Substitutions in a minibinder against dipicolinate synthase subunit A

The target is dipicolinate synthase subunit A from Bacillota.

Target sequence: MSSLLSGTKIAVLGGDDRELILISELVKRGAILKVAGFPSSKLCDGASAVNSVEDACREAKVVILPLPGTSLEGIIRAVYAEGELKLSEKAIDVLAENALVIIGSARPFLREWVGRYKLRLLEIAEMNDIAIMNSIPTAEGAIQIAMEESKITIHGSRSLIVGFGRIAITLARTLKALGSDVTVVARDEGQMARAYEMGCKRAGYSELAEAIRHSDFVFNTVPSMVINRNVLKKAQSEALIIDLATQPGGTDFEAANEYGFKAILAPGLPGKVAPISAGKILAEVVPRLIIKELAKMGQNLVLE

Starting binder sequence: SIPPYREVAREYRKLGYLPAYYIYPGRNDDVLDARGRPLDIVFVRFRNDRGDTESVEALTTPDDFF

The two are predicted to dock like this:
Amino acid sequence: MSSLLSGTKIAVLGGDDRELILISELVKRGAILKVAGFPSSKLCDGASAVNSVEDACREAKVVILPLPGTSLEGIIRAVYAEGELKLSEKAIDVLAENALVIIGSARPFLREWVGRYKLRLLEIAEMNDIAIMNSIPTAEGAIQIAMEESKITIHGSRSLIVGFGRIAITLARTLKALGSDVTVVARDEGQMARAYEMGCKRAGYSELAEAIRHSDFVFNTVPSMVINRNVLKKAQSEALIIDLATQPGGTDFEAANEYGFKAILAPGLPGKVAPISAGKILAEVVPRLIIKELAKMGQNLVLE
Amino acid sequence: SIPPYREVAREYRKLGYLPAYYIYPGRNDDVLDARGRPLDIVFVRFRNDRGDTESVEALTTPDDFF
């Protein structure tokens, strides 16, 4: 069986059950996989478990890190690893020439290493197809949390969504379908118009404190501090705050705790709520991106 | 005493549980680590592949990676 990735050495570093589905698809396409952060019992035939990030990366043309990326110090999210899995400069150094690094979002240290070793970097968390498709399990997970942590129905509730990007649009549609009275806080006039078209109430950020006043559920999607102390002072004490943004979120959790709010930080929901569905999203998108990027490298080398 | 988040996460992983989300309680506790950095007390909701849920208190630092 011929394959577009036949013989391509790929490293996978850490992750969760989503990566297992991606690994299987890459093997099916003929790639040679070395995987750090999973026991061999979890891996399909054709994928090799290795004990270090350096061994996984040795001569790899592609290295794949998880959508959550790394900590500031390089710690990789690896739910099945026995110990700490940490990205090292040596792991980057041993990659094949002109290797492709795929990660959700890179920290400054990794950008520096990629530049130093003249590698290619794809940050996929903000790509529209990934972000829009991942908004589905994110919205479902957010509502699951709301149902589990509240004693009222979504139906007939007042929901505030802060931000109106790709996650917030899917969340607004889903909440509306469940019968919630949805208000969207946005800055952009086009986002405001879309919210109106979807049957949502609208508010600007200057109106956030008034918009939160009667909300039963507050969903934050903005990765900057917008649900601050002054905004929280206006919220009803029964409000449930669910922050979907990346750590540290956009909620003043210290103030929320002081005021007695139930405030929840829930980043990375796709892999936690629906790892099979989220894994299929990776398996659809990531191999296509790899093939596209490797084709560019071949074209560039030929033209020189 | 309330254990560190990384220790709690490791022990629950051995039992097939992964962290789902983090609830900040309605009270604040000014607990410091050995270096004088503030710690938060959070309730971590853990889930396994059957949907069983466990809730555990843990101490977190700003350096903890969720």
């Amino acid at each position: 069986m011929s394959s577009l990735l036949s013989g391509t050495k790929i490293a996978v570093l850490g992750g969760d059950d989503r990566e297992l589905i991606l690994i299987s698809e890459l093997v099916k396409r003929g790639a040679i996989l070395k995987v750090a952060g999973f026991p061999s019992s979890k891996l399909c035939d054709g994928a090799s478990a290795v004990n270090s990030v350096e061994d996984a990366c040795r001569e790899a043309k592609v290295v794949i890190l998880p959508l959550p990326g790394t900590s500031l110090e390089g710690i990789i999210r690896a739910v099945y690893a026995e110990g700490e899995l940490k990205l090292s400069e040596k792991a980057i150094d041993v990659l094949a020439e002109n290797a492709l690094v795929i990660i959700g979002s890179a920290r400054p240290f990794l950008r520096e290493w990629v530049g130093r070793y003249k590698l290619r970097l794809l940050e996929i968390a903000e790509m529209n197809d990934i972000a829009i498709m991942n908004s589905i399990p994110t919205a479902e997970g957010a509502i699951q949390i709301a149902m589990e942590e509240s004693k009222i129905t979504i139906h007939g509730s007042r929901s505030l969504i802060v931000g109106f990007g790709r996650i917030a649009i899917t969340l607004a549609r889903t909440l509306k379908a469940l019968g919630s009275d949805v208000t969207v806080v946005a800055r952009d006039e086009g986002q405001m118009a879309r919210a109106y078209e979807m049957g949502c109430k609208r508010a600007g950020y200057s109106e956030l404190a008034e918009a939160i006043r009667h909300s039963d559920f507050v969903f934050n999607t903005v990765p900057s501090m917008v649900i601050n102390r002054n905004v929280l002072k206006k919220a009803q004490s029964e409000a449930l705050i669910i922050d979907l943004a990346t750590q540290p979120g956009g909620t003043d959790f210290e103030a929320a705790n002081e005021y007695g709010f139930k405030a929840i930080l829930a980043p990375g929901l796709p892999g936690k709520v629906a790892p099979i569905s989220a894994g299929k999203i990776l398996a659809e998108v990531v191999p296509r991106l790899i093939i596209k990027e490797l084709a560019k490298m071949g074209q560039n080398l030929v033209l020189e | 005493s309330i254990p560190p988040y990384r220790e709690v996460a490791r022990e629950y992983r051995k039992l097939g549980y992964l962290p789902a989300y983090y609830i900040y309680p309605g009270r604040n506790d000014d607990v410091l680590d050995a270096r004088g950095r503030p710690l938060d007390i959070v309730f971590v909701r853990f889930r396994n592949d059957r949907g069983d849920t466990e809730s555990v208190e843990a101490l977190t630092t700003p350096d903890d990676f969720f």

All structures here are predicted, and each change in binding is a computed judgement of the interface, not a measurement.

1. Changing binder Ala20 to Gly sends computed binding down. Ala20, in the first strand, only grazes target Leu269 and Lys272, yet the variant cannot be placed confidently on the target. Glycine may make the strand too flexible. The starting design remains the reference, the best design so far against which each variant is judged.

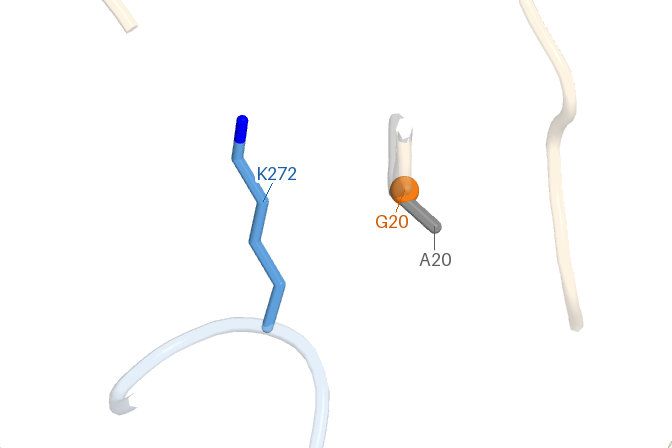
Ala20 to Gly beside target Lys272, with the old side chain in gray, the new residue in orange and the target in blue. Each close-up shows one of several predicted models, with close polar atoms joined by dashes; the discussion ignores those that don't recur across predictions.

2. With Pro19 to Gln, one position earlier in the binder, the modelled interface deteriorates. The proline makes only glancing contact with target Lys272, and no reliable pose emerges without it. Its ring restricts the backbone, which may matter more than that contact.

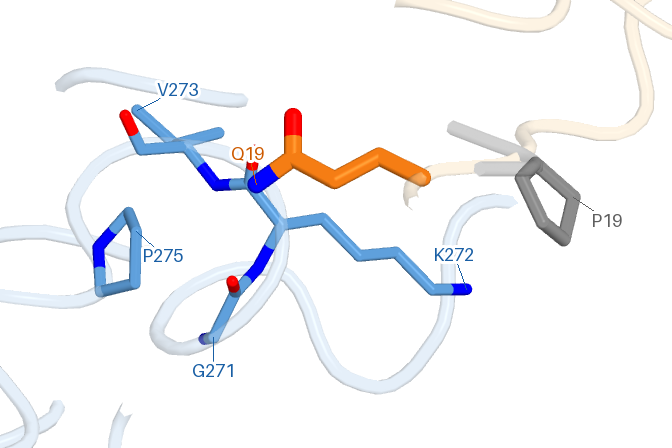
Pro19 to Gln, overlaid on the reference pose, near target Gly271, Lys272, Val273 and Pro275.

3. Binder Tyr21 to Val makes computed binding fall sharply. From the first strand, the tyrosine lies against target Ile145, Glu149, Ile264 and Ala266 and hydrogen bonds to Glu148 and Glu149. The variant has no convincing bound position. Valine suits a strand but has neither the ring's reach nor its hydroxyl, which probably explains the loss.

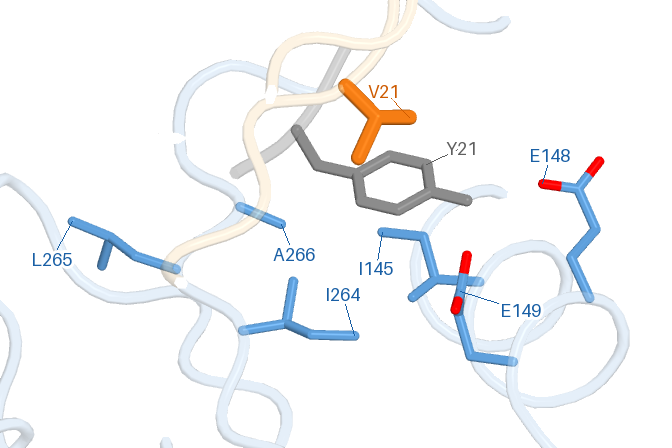
Tyr21 to Val among target Ile145, Glu148, Glu149, Ile264, Leu265 and Ala266.

4. Phe43 to Leu, in the binder's second strand, raises computed binding. Neither residue makes a lasting contact with the target, so contacts do not explain the gain, although the smaller side chain might fit better within the binder's own fold. This variant becomes the reference.

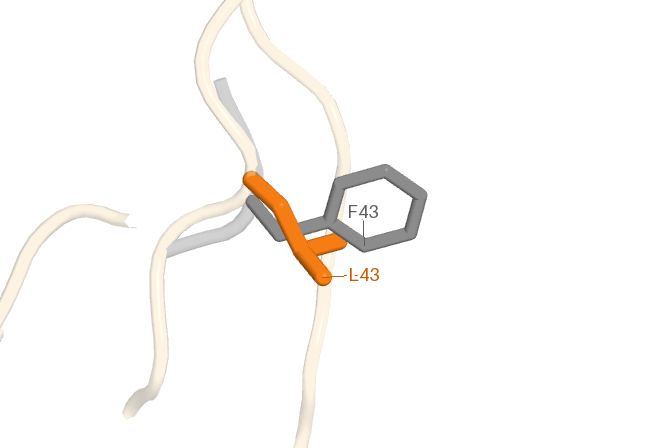
Phe43 to Leu, with no target residue near enough to show.

5. When binder Tyr21 goes to His, the modelled interface deteriorates severely. The tyrosine's packing and hydrogen bonds again give way to an uncertain pose. Histidine is aromatic and can hydrogen bond, but it is shorter and more polar. Together with valine, it suggests that this site needs a large ring and a hydroxyl that reaches the target's glutamates.

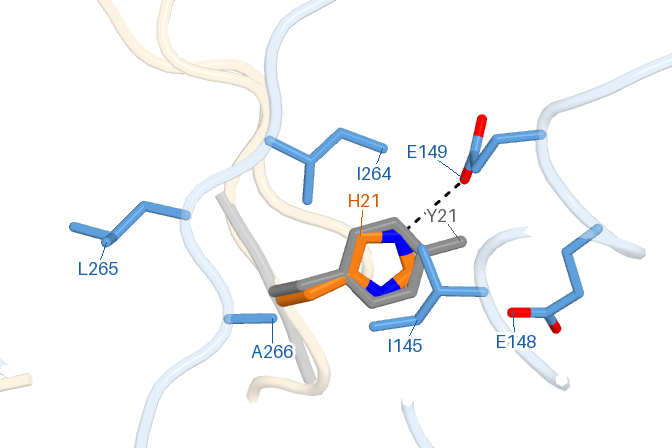
Tyr21 to His among target Ile145, Glu148, Glu149, Ile264, Leu265 and Ala266.

6. Lys14 to Ile, in the binder's first helix, brings a steep drop in computed binding. The lysine has no consistent partner on the target, yet the variant no longer docks with confidence. No lost contact at this position accounts for that. A hydrophobic, beta-branched residue may disturb the helix, whose neighbouring Arg13 hydrogen bonds to the backbone of target Val79 and Ala81.

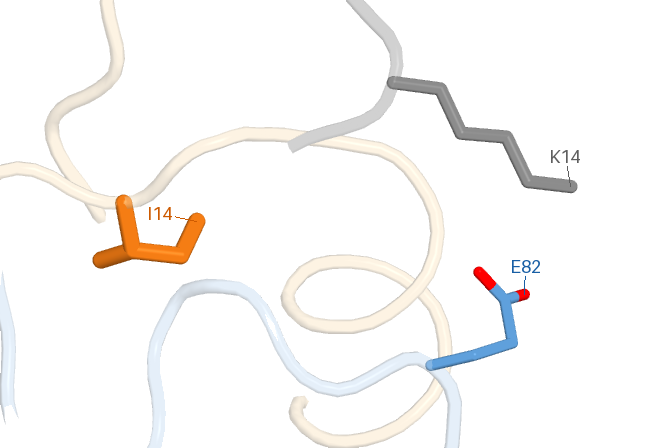
Lys14 to Ile, overlaid on the reference pose, near target Glu82.

7. Arg47 to Thr, in the binder's second strand, lowers computed binding. Arginine forms a salt bridge with target Glu148, whereas the short, neutral threonine holds no contact. Binder Tyr21 also loses its hydrogen bond to Glu148, while binder Tyr22 and Asp64 lose contacts with target Pro267 and Gln247, respectively. A long, positive side chain appears to suit this acidic patch.

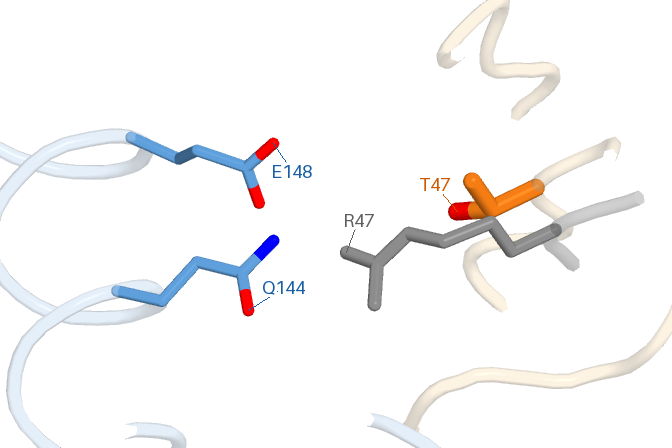
Arg47 to Thr near target Gln144 and Glu148.

8. Ala20 to Gly returns, now in the binder carrying Leu43, and computed binding again goes down. Glycine brushes target Lys272 just as alanine does, and the losses lie elsewhere. Binder Tyr22 comes off target Pro267, and target Gln247 loses a hydrogen bond with binder Asp64 and packing with binder Phe66. Both glycine variants fit the idea that alanine steadies the strand.

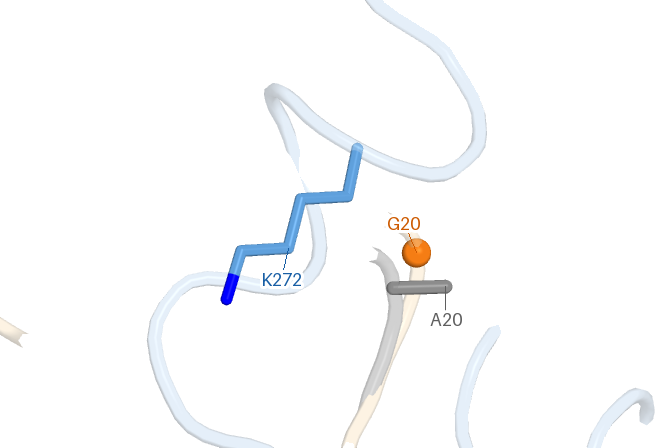
Ala20 to Gly in the Leu43 binder, beside target Lys272.

9. Phe66 to Tyr, at the end of the binder's tail, worsens the modelled interface. Phenylalanine rests against target Gln247 and Leu265, and its backbone hydrogen bonds to Arg77 and Gln247. Tyrosine instead lies against target Ser71. Binder Phe65 trades target Pro68 and Thr70 for Gln247, and binder Asp64 loses its hydrogen bond to Gln247. The added hydroxyl may fit poorly in the original site and so rearrange the tail.

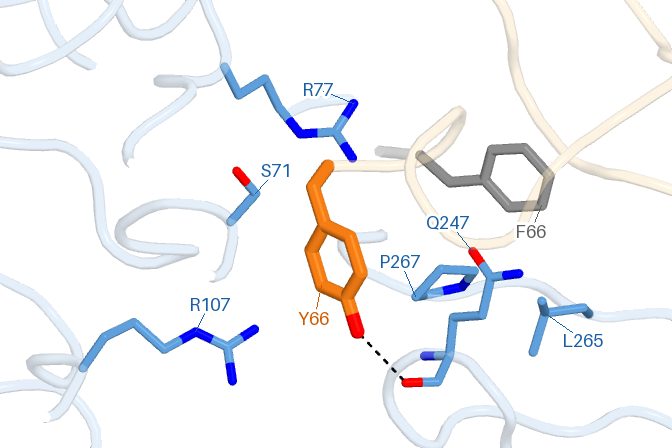
Phe66 to Tyr with target Ser71, Arg77, Arg107, Gln247, Leu265 and Pro267.

10. After Tyr24 to Leu in the binder's first strand, computed binding declines. Leucine keeps the backbone hydrogen bond with target Ala263 and the contact with Phe253 but does not reach Leu265. Binder Phe65 also parts from target Ser71. A broad aromatic ring seems to cover this hydrophobic surface better than a shorter, branched chain.

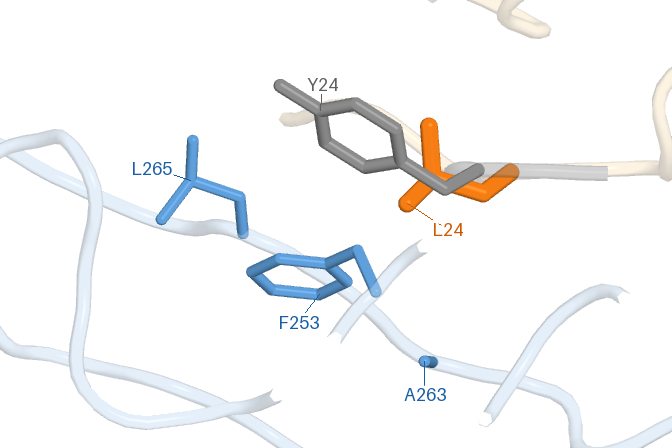
Tyr24 to Leu near target Phe253, Ala263 and Leu265.

11. Glu57 to Pro, in the binder's third strand, improves the modelled interface. Neither residue engages the target consistently, and the only contact change is that binder Phe65 leaves target Ser71, which does not explain the gain. Proline might fix the local backbone in a useful shape. The new reference carries Leu43 and Pro57.

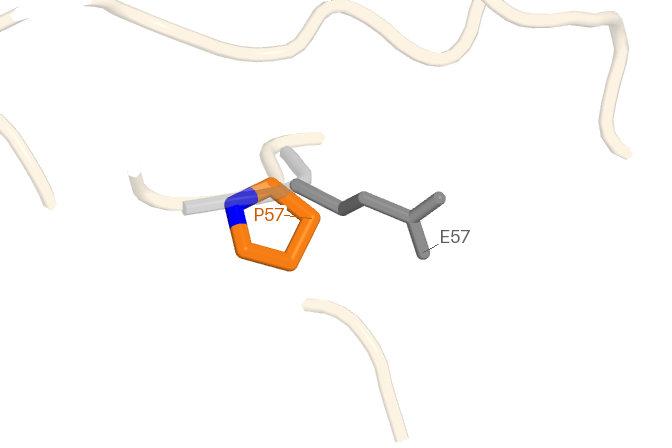
Glu57 to Pro, with no target residue close enough to appear.

12. With Pro25 to Gln in the binder's first strand, computed binding goes up markedly. Both residues merely skim target Asn257. Around them, binder Tyr24 exchanges target Leu265 for Asn257, binder Arg45 comes near the like-charged target Lys262, and binder Asp64 loses its hydrogen bond to target Gln247. These mixed changes do not readily explain so large a gain. One possibility is that removing proline relaxes the strand next to where it pairs with the target. Gln25 joins the reference.

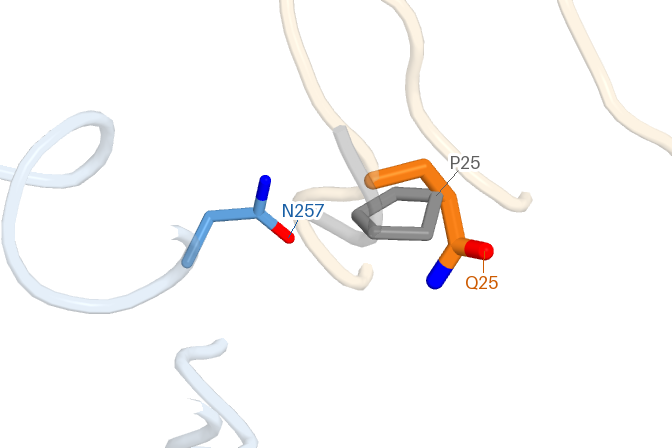
Pro25 to Gln beside target Asn257.

13. Ile23 to Gln, in the same binder strand, causes the modelled interface to deteriorate. Isoleucine sits against target Ile264, and glutamine keeps that contact while adding Lys262. Binder Asp64 regains its hydrogen bond to target Gln247, and binder Arg45 is no longer close to Lys262. Although these changes look helpful, isoleucine's hydrophobic match and its preference for strands may be worth more.

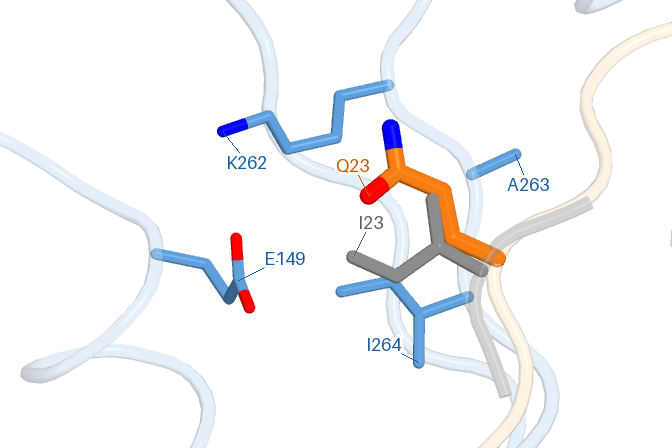
Ile23 to Gln with target Glu149, Lys262, Ala263 and Ile264.

14. Arg27 to Ala, farther along that strand, reduces computed binding. The arginine forms a salt bridge with target Glu254, while alanine finds no stable partner. The bridge between binder Arg6 and target Glu84 also disappears, and binder Tyr24 shifts from target Asn257 back to Leu265. The lost charge pairing is a likely cause, and Arg27 stays.

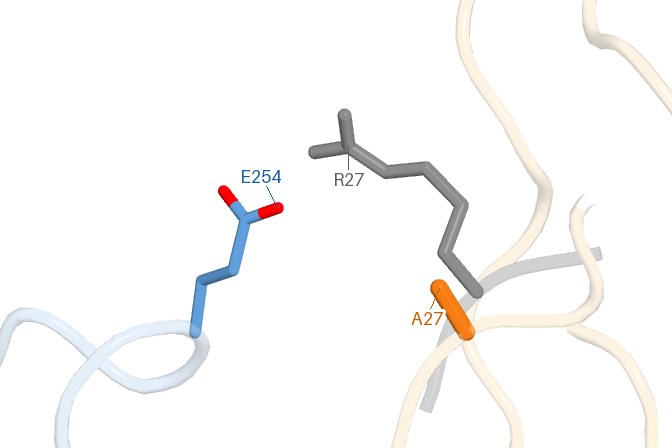
Arg27 to Ala beside target Glu254.

The best design overall is variant 12, which combines Phe43 to Leu, Glu57 to Pro and Pro25 to Gln. Its computed binding is far above that of the starting design, and its interface is predicted with confidence.

Final binder sequence: SIPPYREVAREYRKLGYLPAYYIYQGRNDDVLDARGRPLDIVLVRFRNDRGDTESVPALTTPDDFF

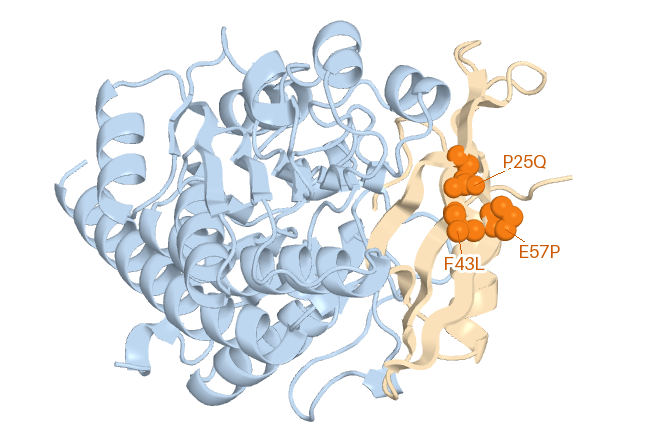
The final complex, with the target in pale blue, the binder in pale orange, and the substituted Leu43, Pro57 and Gln25 side chains as orange spheres.

For this target, the predictions favor a binder strand that pairs with the target's own, through backbone hydrogen bonds from binder Tyr22 and Tyr24 to target Leu265 and Ala263. Along that strand they prefer tyrosine at 21, where it meets both hydrophobic and acidic residues, a hydrophobic side chain at 23 and an aromatic ring at 24. Binder Arg27 and Arg47 supply long, positive side chains for target Glu254 and Glu148, and the tail does better with phenylalanine than tyrosine at 66. Binder Arg6, Arg13, Arg35, Arg45 and Phe65 also contact the target, though no variant tests them.

The predicted gains come from binder positions with little or no target contact: leucine at 43, proline at 57 and especially glutamine in place of proline at 25. Such positions can also do harm, and the predictions argue against glutamine at 19, glycine at 20 and isoleucine at 14. At the interface itself, they disfavor shrinking Tyr21 or Tyr24, making position 23 polar, or removing the charge at 27 or 47.